# Substitutions in a minibinder against a DUF4350 domain-containing protein

The target is a DUF4350 domain-containing protein, and the sequence used here may represent a single domain of it.

Target sequence: MAGTPARPLVPEKLPVAIRASETVEGLARLYRKADARDRAATALRSTTRTRLAPLVGVPVSQAHAPEALLPALSAHLRGDGQSLHALLFGPPPSDDAALVRLADHLDALEREVRRP

Starting minibinder, 93 residues: MGVIEKVKEALKNRDFDKLPGFSLNQILVGLVIVVVDGDDPEEAIEEYMDYIREELPKYRSPEEVDKAVEFLELFAENGIEGIEEIFEKVLNR

The two are predicted to dock like this:
Amino acid sequence: MAGTPARPLVPEKLPVAIRASETVEGLARLYRKADARDRAATALRSTTRTRLAPLVGVPVSQAHAPEALLPALSAHLRGDGQSLHALLFGPPPSDDAALVRLADHLDALEREVRRP
Amino acid sequence: MGVIEKVKEALKNRDFDKLPGFSLNQILVGLVIVVVDGDDPEEAIEEYMDYIREELPKYRSPEEVDKAVEFLELFAENGIEGIEEIFEKVLNR
């Protein structure tokens, strides 16, 4: 019982506390940025899949199933299904530049599908 | 440099002349990036809200401007945790 639990008692040294606080803030900012990227990418992909599905004859209820959407897209575009899989269902972007490229590629795909 | 990287730089530098050719998706993603990158996200949202209300109508329809404004309002209210629902709400109506 004695123990002082892992309470942050103590040491007090102001310069150390300031640096530790700045380090914690830096890590929180990095997490915040990565979390925002993941969420934005998920939403862009989901929205794009929902908009693409009716254009290629896939019911909206199946828009998020790769087995339904990707063959229809490949047939429409004569494209590489593996490339489409990575774009529409791939892992979250690893940095801001990757998110930016993802958004650009999703826009380009939608334009291509809508092309008369 | 890719198109969305240009959007991000234009917003960061407040160089609003460079945004007219970009899609709403590109603008909204850019806004998420620059707001989250900032030291004070609430202040950043207010500044970008002023840009959207004052400058974006010169290049976009009232519907798109309303979507961007709603996006930022919801972003201010819901934070990062709300990004997915905010995108879906704004882009699917």
């Amino acid at each position: 019982m004695a123990g002082t639990p892992a309470r942050p008692l103590v040491p007090e040294k102001l310069p150390v506390a300031i640096r530790a606080s700045e380090t914690v803030e830096g890590l929180a900012r990095l997490y915040r940025k990565a979390d925002a990227r993941d969420r934005a990418a998920t939403a862009l992909r989901s929205t794009t899949r929902t908009r693409l599905a009716p254009l290629v004859g896939v019911p909206v209820s199946q828009a998020h199933a790769p087995e339904a959407l990707l063959p229809a897209l490949s047939a429409h575009l004569r494209g590489d299904g593996q490339s489409l899989h990575a774009l529409l269902f791939g892992p979250p972007p690893s940095d801001d530049a990757a998110l930016v490229r993802l958004a650009d590629h999703l826009d380009a795909l939608e334009r291509e599908v809508r092309r008369p | 440099m890719g198109v969305i990287e240009k959007v991000k730089e234009a917003l960061k530098n407040r160089d609003f002349d460079k945004l007219p050719g970009f899609s709403l998706n590109q603008i909204l993603v850019g806004l998420v990036i620059v707001v989250v990158d900032g030291d004070d996200p609430e202040e950043a949202i207010e500044e970008y809200m002023d840009y959207i209300r004052e400058e974006l109508p010169k290049y976009r329809s009232p519907e798109e401007v309303d979507k961007a404004v709603e996006f930022l309002e919801l972003f201010a209210e819901n934070g990062i945790e709300g990004i997915e629902e905010i995108f879906e709400k704004v882009l699917n109506r």

The site lies on the target's helices. One stretch presents the basic residues Arg29, Arg32, Lys33 and Arg39, along with a nonpolar strip of Ala36, Ala40, Ala43 and Leu44 that leads toward Thr47 and Arg51. Another presents Ala97, Leu99, Val100 and Ala103 among the acidic Asp96, Asp104 and Asp107. All structures and binding changes described here were predicted by computation, and none was observed in an experiment.

In the starting design, binder helix 1 lay against the acidic stretch, helix 5 followed the nonpolar strip, and helix 2 reached both. Loops near binder positions 38 and 80 met the target's arginines. Each design was built on, and compared with, the best one up to that point, called the baseline.

## Gln26Lys + Gly82Asn

With Gln26Lys + Gly82Asn, predicted binding was improved. Gln26, in binder helix 2, had only grazed target Asp104 and Asp107. Lys26 formed a salt bridge with Asp104 and packed against that residue and target Val100. Loop position 82 had no lasting target contact as either glycine or asparagine. Elsewhere, the contacts gained included a backbone hydrogen bond between binder Leu91 and target Arg51, while binder Ile80 lost its packing on target Asp35.

A positive charge beside the aspartates is a plausible source of the gain, although the substitutions were not tested separately. Both entered the baseline.

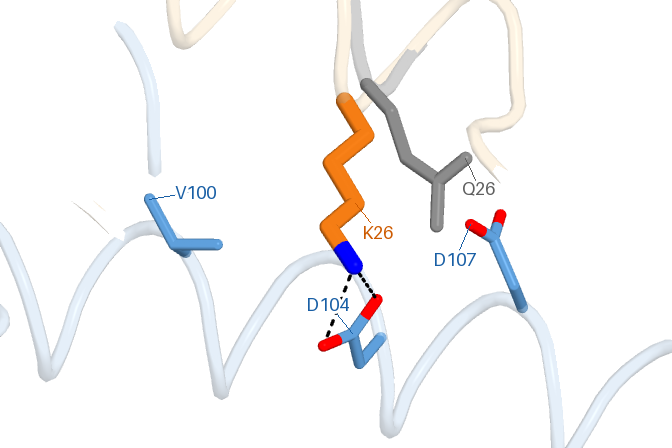
Gln26Lys with target Val100, Asp104 and Asp107, showing the old side chain in gray, the new one in orange and target residues in blue. Dashes in these pictures mark polar contacts in a single prediction; the description keeps to bonds found in a majority of the models.

## Val36Thr

The Val36Thr design ranked better. In binder helix 2, Val36 had packed on target Lys33 and Ala36, and Thr36 kept only the Lys33 contact. The binder shifted, so that its Lys26 gained a salt bridge to target Asp107, its Leu28 reached target Leu44 and its Val32 reached target Ala36. Binder Ile4 and Lys26 lost some nonpolar packing.

Threonine is close to valine in shape but replaces a methyl group with a hydroxyl, which may suit the polar surroundings of a lysine. The gain could also have come from the new pose. Thr36 was carried forward.

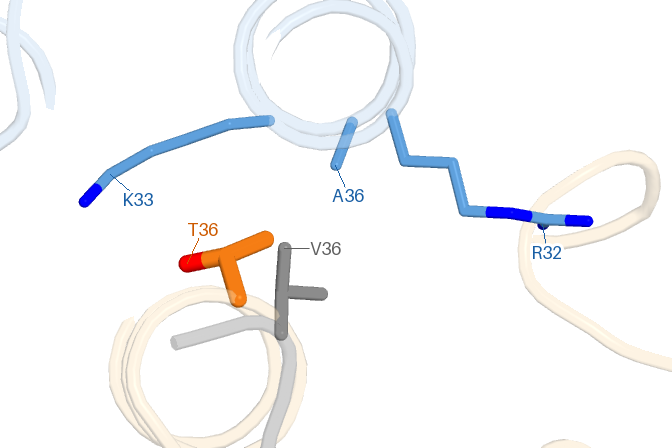
Val36Thr with target Arg32, Lys33 and Ala36.

## Lys26Glu + Glu88Ile

Lys26Glu + Glu88Ile ranked far worse, and the complex could no longer be placed with confidence. In the baseline, binder Lys26 had formed salt bridges with target Asp104 and Asp107, while Glu88 in helix 5 had only brushed target Thr47. Reversing the charge at position 26 would replace attraction with repulsion. That is the likelier cause, though Ile88 may have contributed. Neither substitution was kept.

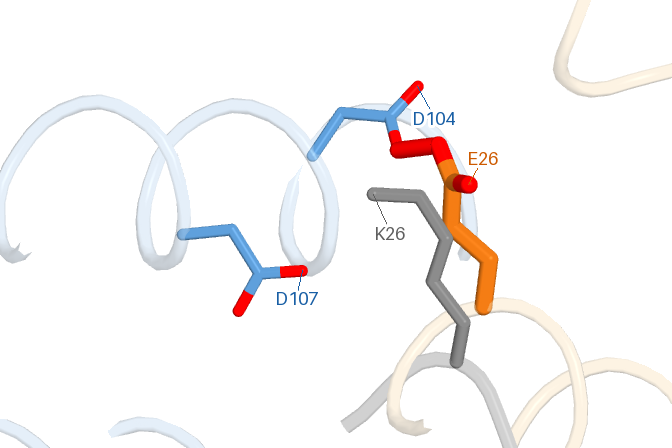
Lys26Glu with target Asp104 and Asp107.

## Pro20Trp + Val32Ile

Computed binding went down with Pro20Trp + Val32Ile. Binder Pro20, in a loop, had packed on target Arg111, but the tryptophan found no steady partner. In helix 2, Val32 had rested on target Ala36 and Leu99, whereas Ile32 made only glancing contact with Ala36 and Ala40. The pose moved, adding packing at binder Ile4 but breaking the salt bridge from Lys26 to target Asp107.

Both side chains grew and both lost contact, which suggests that the extra bulk had nowhere useful to go. The baseline stood.

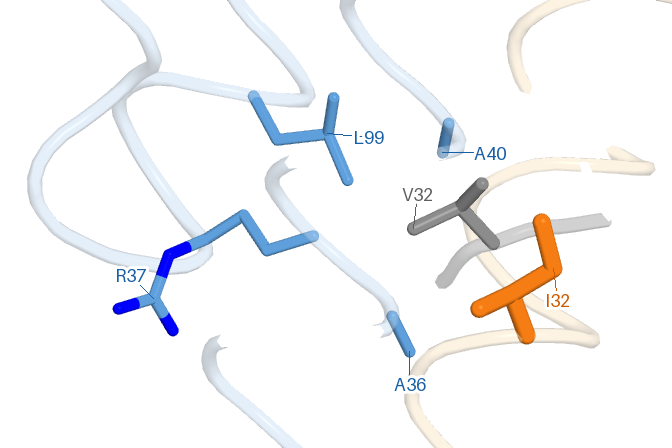
Val32Ile with target Ala36, Arg37, Ala40 and Leu99.

## Pro20Tyr + Ser23Ile

Predicted binding was sharply reduced by Pro20Tyr + Ser23Ile. In this binder loop, Pro20 had touched target Arg111 and Ser23 had hydrogen bonded to target Asp107. The binder shifted, and neither replacement held a target contact.

Isoleucine has no hydroxyl to offer a carboxylate, and removing a proline can loosen a loop, so either change could have been costly. As with tryptophan, an aromatic ring at position 20 failed to engage the arginine. The pair was discarded.

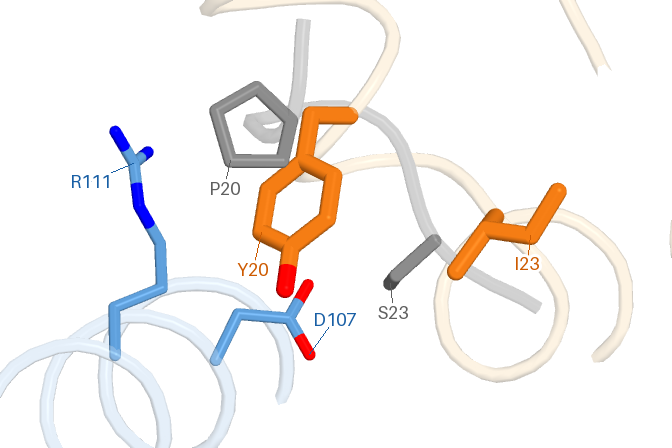
Ser23Ile and Pro20Tyr with target Asp107 and Arg111.

## Lys6Glu

Lys6Glu improved predicted binding. Position 6, in binder helix 1, had no persistent target contact before or after. The pose nevertheless changed: binder Val3 came to pack on target Ala97 and Val100, and binder Ile4 on target Asp96. The contacts of binder Lys26 with target Asp107, Leu28 with Leu44 and Val32 with Ala36 were lost.

These exchanges do not clearly explain the gain, and the charge reversal may have acted indirectly through the seating of helix 1. This design became the baseline.

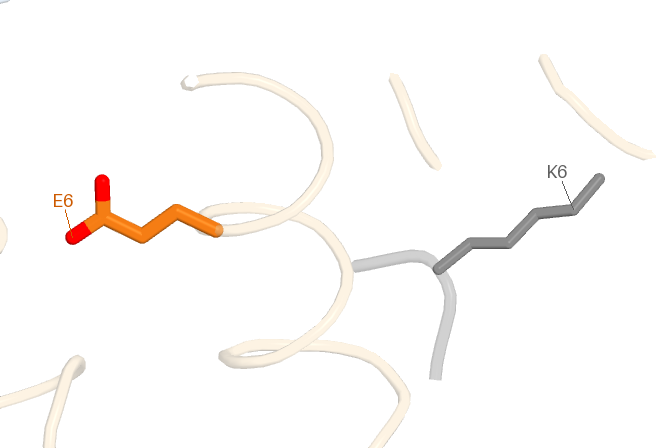
Lys6Glu, with the old binder laid onto the new pose and no target residue near enough to be drawn.

## Val3Glu + Ile83Leu

Computed binding went up with Val3Glu + Ile83Leu. In binder helix 1, Glu3 gave up the valine's packing on target Ala97 and Val100 and sat near the like charge of target Asp104. In helix 5, Leu83 kept the isoleucine's contacts with target Ala36 and Arg39 but not Ala40. Nearby, binder Ile80 regained its packing on target Asp35.

The contacts account poorly for this result, since Glu3 looks unfavorable on its own. Leucine generally suits a helix better than isoleucine and may have settled this region, but neither substitution can be given the credit. Both were carried forward.

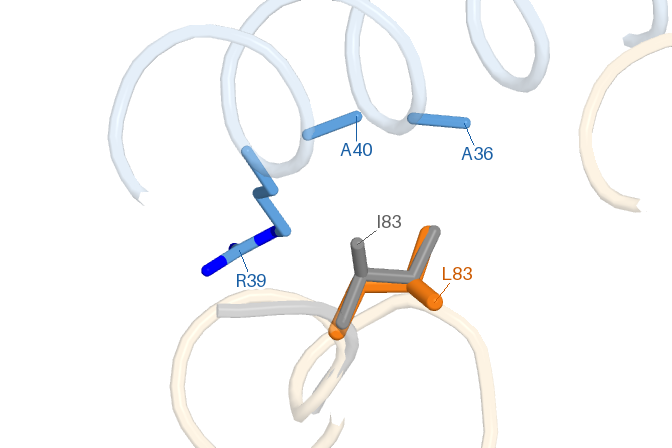
Ile83Leu with target Ala36, Arg39 and Ala40.

## Lys26Arg + Val29Ala

After Lys26Arg + Val29Ala, predicted binding was essentially unchanged. In binder helix 2, Arg26 preserved the salt bridge to target Asp104 and packed on target Val100. Ala29 still touched target Leu99 but lost the valine's contact with Val100. As the pose shifted, binder Ser23 and Asn25 lost their hydrogen bonds to target Asp107, and some packing appeared at positions 23, 25 and 32.

Arginine seems able to fill the role of lysine here, and may have covered for the smaller residue at position 29. The baseline was retained.

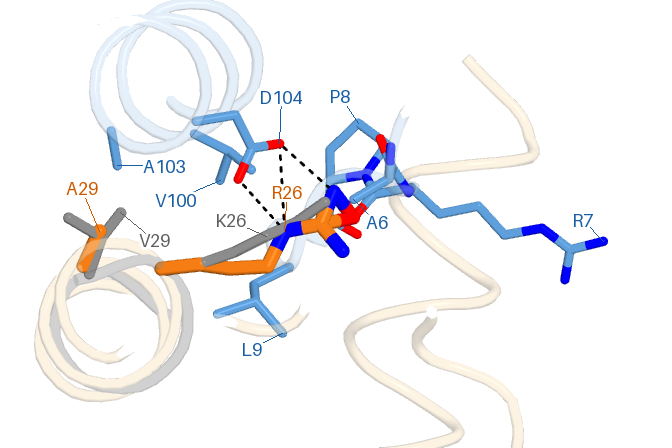
Lys26Arg and Val29Ala, with the old binder laid onto the new pose, and target residues including Val100, Ala103 and Asp104.

## Val29Glu + Thr36Glu

The Val29Glu + Thr36Glu design ranked far worse and yielded no reliable pose. Binder Val29 had packed on target Leu99 and Val100. Binder Thr36 had made a backbone hydrogen bond to target Arg32 and a hydrogen bond to target Lys33.

Alanine had been tolerated at position 29, at least alongside Arg26, so the problem may have been a carboxylate pressed against nonpolar side chains. Glu36 would suit its basic neighbors in charge but might be too long, and its share of the loss is unknown. Both were dropped.

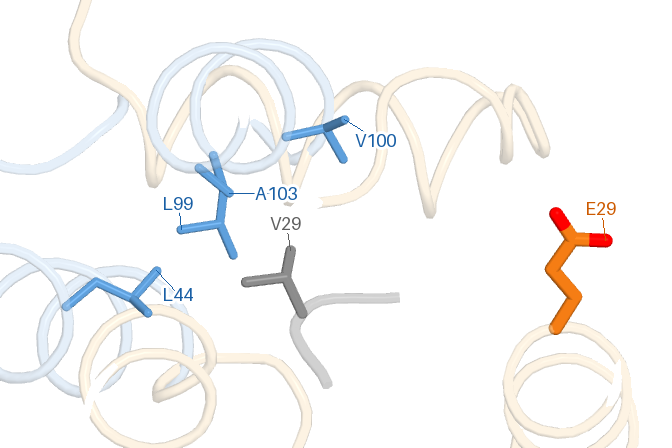
Val29Glu, with the variant laid onto the earlier design's pose, and target Leu44, Leu99, Val100 and Ala103.

## Ile4Lys

Ile4Lys greatly reduced predicted binding. In binder helix 1, Ile4 had packed on target Asp96 and Ala97, while the lysine held no steady contact despite the aspartate nearby. The binder moved, and distant contacts went too: binder Thr36 with target Lys33, Ile80 with Asp35, and Leu83 with Ala36.

The isoleucine probably helped seat helix 1 through nonpolar packing, which a flexible, charged side chain could not replace. Ile4 stayed in the baseline.

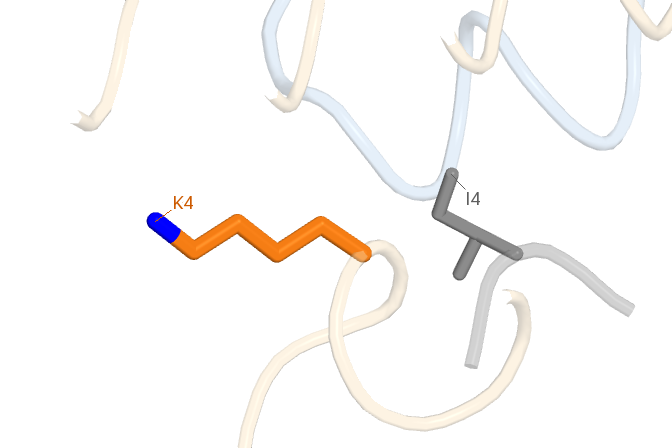
Ile4Lys, with the old binder laid onto the new pose and no target residue within drawing range.

## Gly38Gln

With Gly38Gln, computed binding fell steeply. Gly38, in the loop after binder helix 2, had made a backbone hydrogen bond to target Arg32. Gln38 lost that bond and only skimmed target Arg29. In the altered pose, binder Ile4 left target Asp96 and Ala97, and binder Ile80 left Asp35.

Glycine can adopt backbone angles that strain other residues, and the turn may have needed that freedom to meet Arg32. The glycine was kept.

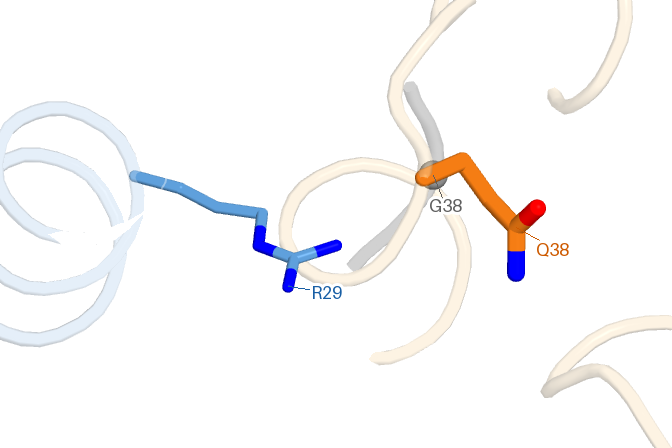
Gly38Gln, with the old binder laid onto the new pose, and target Arg29.

## Asn25Gln

The Asn25Gln design ranked about the same as the baseline. In binder helix 2, both amides packed on target Leu44 and hydrogen bonded to target Asp107, and the longer glutamine also packed against Asp107. The position apparently had room for an extra methylene with the amide preserved, but gained nothing from it. Asn25 remained.

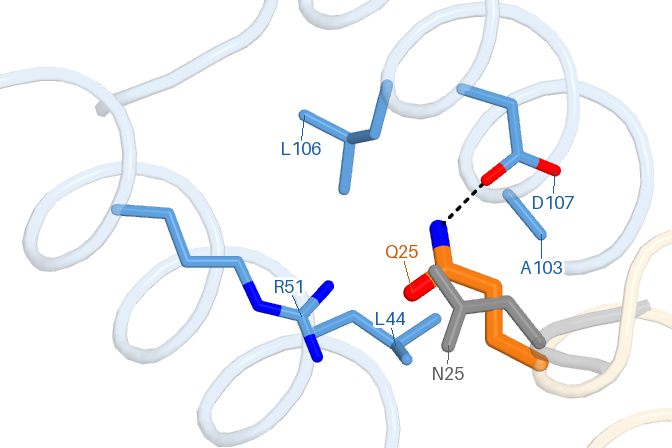
Asn25Gln with target Leu44, Arg51, Ala103, Leu106 and Asp107.

## Leu83Phe

Leu83Phe ranked far worse. The phenylalanine in binder helix 5 kept the leucine's contacts with target Ala36 and Arg39 and added Ala40. However, the binder shifted, pulling its Ile80 off target Asp35 and Ala36 and its Ile4 off target Ala97. New packing at binder Leu28, Val32 and Thr36 did not make up the loss.

Alanines form a shallow surface, and a rigid ring may have wedged the neighboring loop away from it. Leu83 was retained.

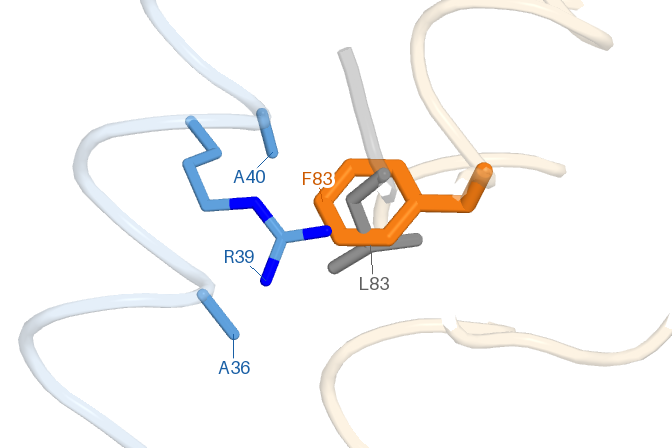
Leu83Phe with target Ala36, Arg39 and Ala40.

## Phe87Tyr

Predicted binding was reduced by Phe87Tyr. In binder helix 5, both rings packed on target Ala40, Ala43 and Leu44, so the contacts alone do not explain the drop. A reasonable inference is that the added hydroxyl was partly buried on this nonpolar strip without a hydrogen-bonding partner. The substitution was not adopted.

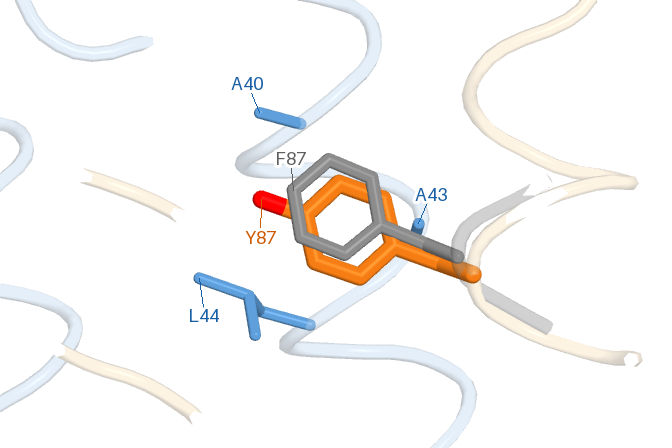
Phe87Tyr with target Ala40, Ala43 and Leu44.

## Phe87Met

Phe87Met left computed binding about level. Methionine covered target Ala40, Ala43 and Leu44, as phenylalanine had. Binder Ile80 gained a backbone hydrogen bond to target Arg39, and binder Glu88 packed on target Ala43 and hydrogen bonded to Ser46, with no net benefit.

Together with the tyrosine result, this suggests that position 87 needed nonpolar reach more than aromaticity. The baseline kept Phe87.

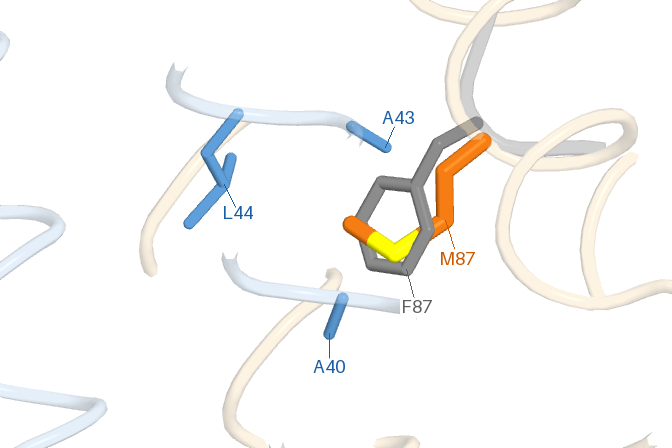
Phe87Met with target Ala40, Ala43 and Leu44.

## Leu83Ile + Phe87Val

Computed binding went down sharply with Leu83Ile + Phe87Val. In binder helix 5, Ile83 held target Arg39 but traded Ala36 for Ala40. Val87 held target Ala43 and touched Thr47, but lost Ala40 and Leu44. Binder Ile80 also came away from target Asp35 and Ala36.

Valine was probably too short to span the strip that phenylalanine and methionine had covered. Ile83 had been present in earlier baselines, but its return may have added to the cost. Neither was carried forward.

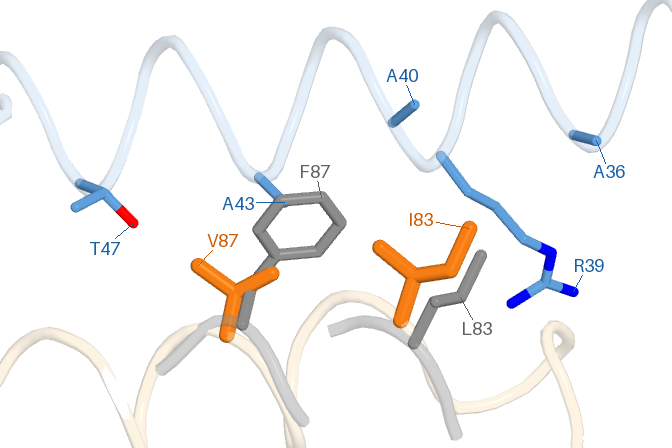
Phe87Val and Leu83Ile, with the old binder laid onto the new pose, and target Ala36, Arg39, Ala40, Ala43 and Thr47.

## Ile80Lys + Leu91Tyr

Ile80Lys + Leu91Tyr ranked far worse. Binder Ile80, in the loop before helix 5, had packed on target Arg32, Asp35 and Ala36, whereas Lys80 made only a backbone hydrogen bond to target Arg39. Within helix 5, Tyr91 still packed on target Thr47 but lost the backbone hydrogen bond to Arg51. The pose shifted, separating binder Leu83 from target Ala36 and Phe87 from Ala40.

A positive charge among arginines and a bulkier residue at position 91 could each have unseated the helix. The baseline was left as it was.

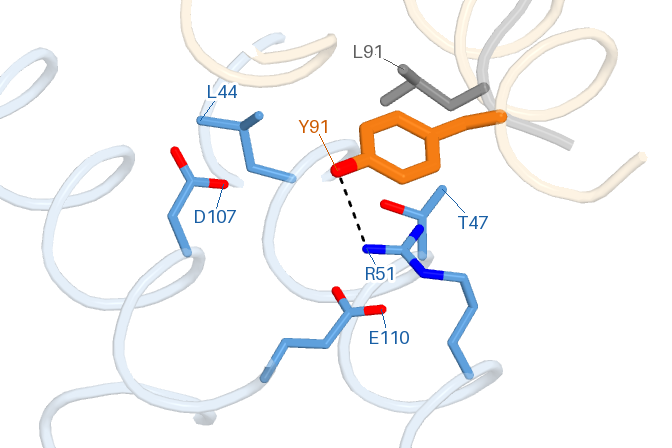
Leu91Tyr with target Leu44, Thr47, Arg51, Asp107 and Glu110.

## The final design

The best design overall was the baseline reached with Val3Glu + Ile83Leu, which also carried Lys6Glu, Gln26Lys, Val36Thr and Gly82Asn. It ranked far better than the starting design, and its interface was predicted with confidence.

Final sequence: MGEIEEVKEALKNRDFDKLPGFSLNKILVGLVIVVTDGDDPEEAIEEYMDYIREELPKYRSPEEVDKAVEFLELFAENGIENLEEIFEKVLNR

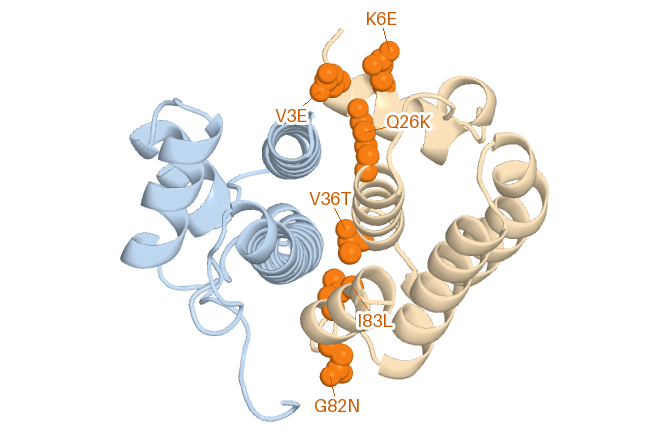
The whole final complex, with the target in pale blue, the binder in pale orange and side chains that differ from the start as orange spheres.

## What this target wants from a binder

Along the target's strip of Ala36, Ala40, Ala43 and Leu44, the predictions favor nonpolar side chains of matched size: leucine at binder position 83 and phenylalanine or methionine at 87, flanked by Ile80 and Leu91. They also favor Ile4 against target Asp96 and Ala97, and a small nonpolar residue at position 29 against target Leu99.

Toward target Asp104 and Asp107, the modelled preference is for lysine or arginine at binder position 26, serine at 23 and an amide at 25. Near target Arg32 and Lys33, it is for Thr36 and Gly38. Binder Asp37, Asp39 and Glu84 formed salt bridges with target Lys33, Arg29 and Arg39, respectively, but were never varied. Glu6 was favored without touching the target.

The predictions argue against lysine at binder position 4, glutamine in place of Gly38, phenylalanine at 83 and tyrosine at 87. With less certainty, because these came in paired substitutions, they disfavor acidic residues at 26, 29 or 36, aromatic rings at 20 or 91, isoleucine at 23 or 32, lysine at 80 and valine at 87.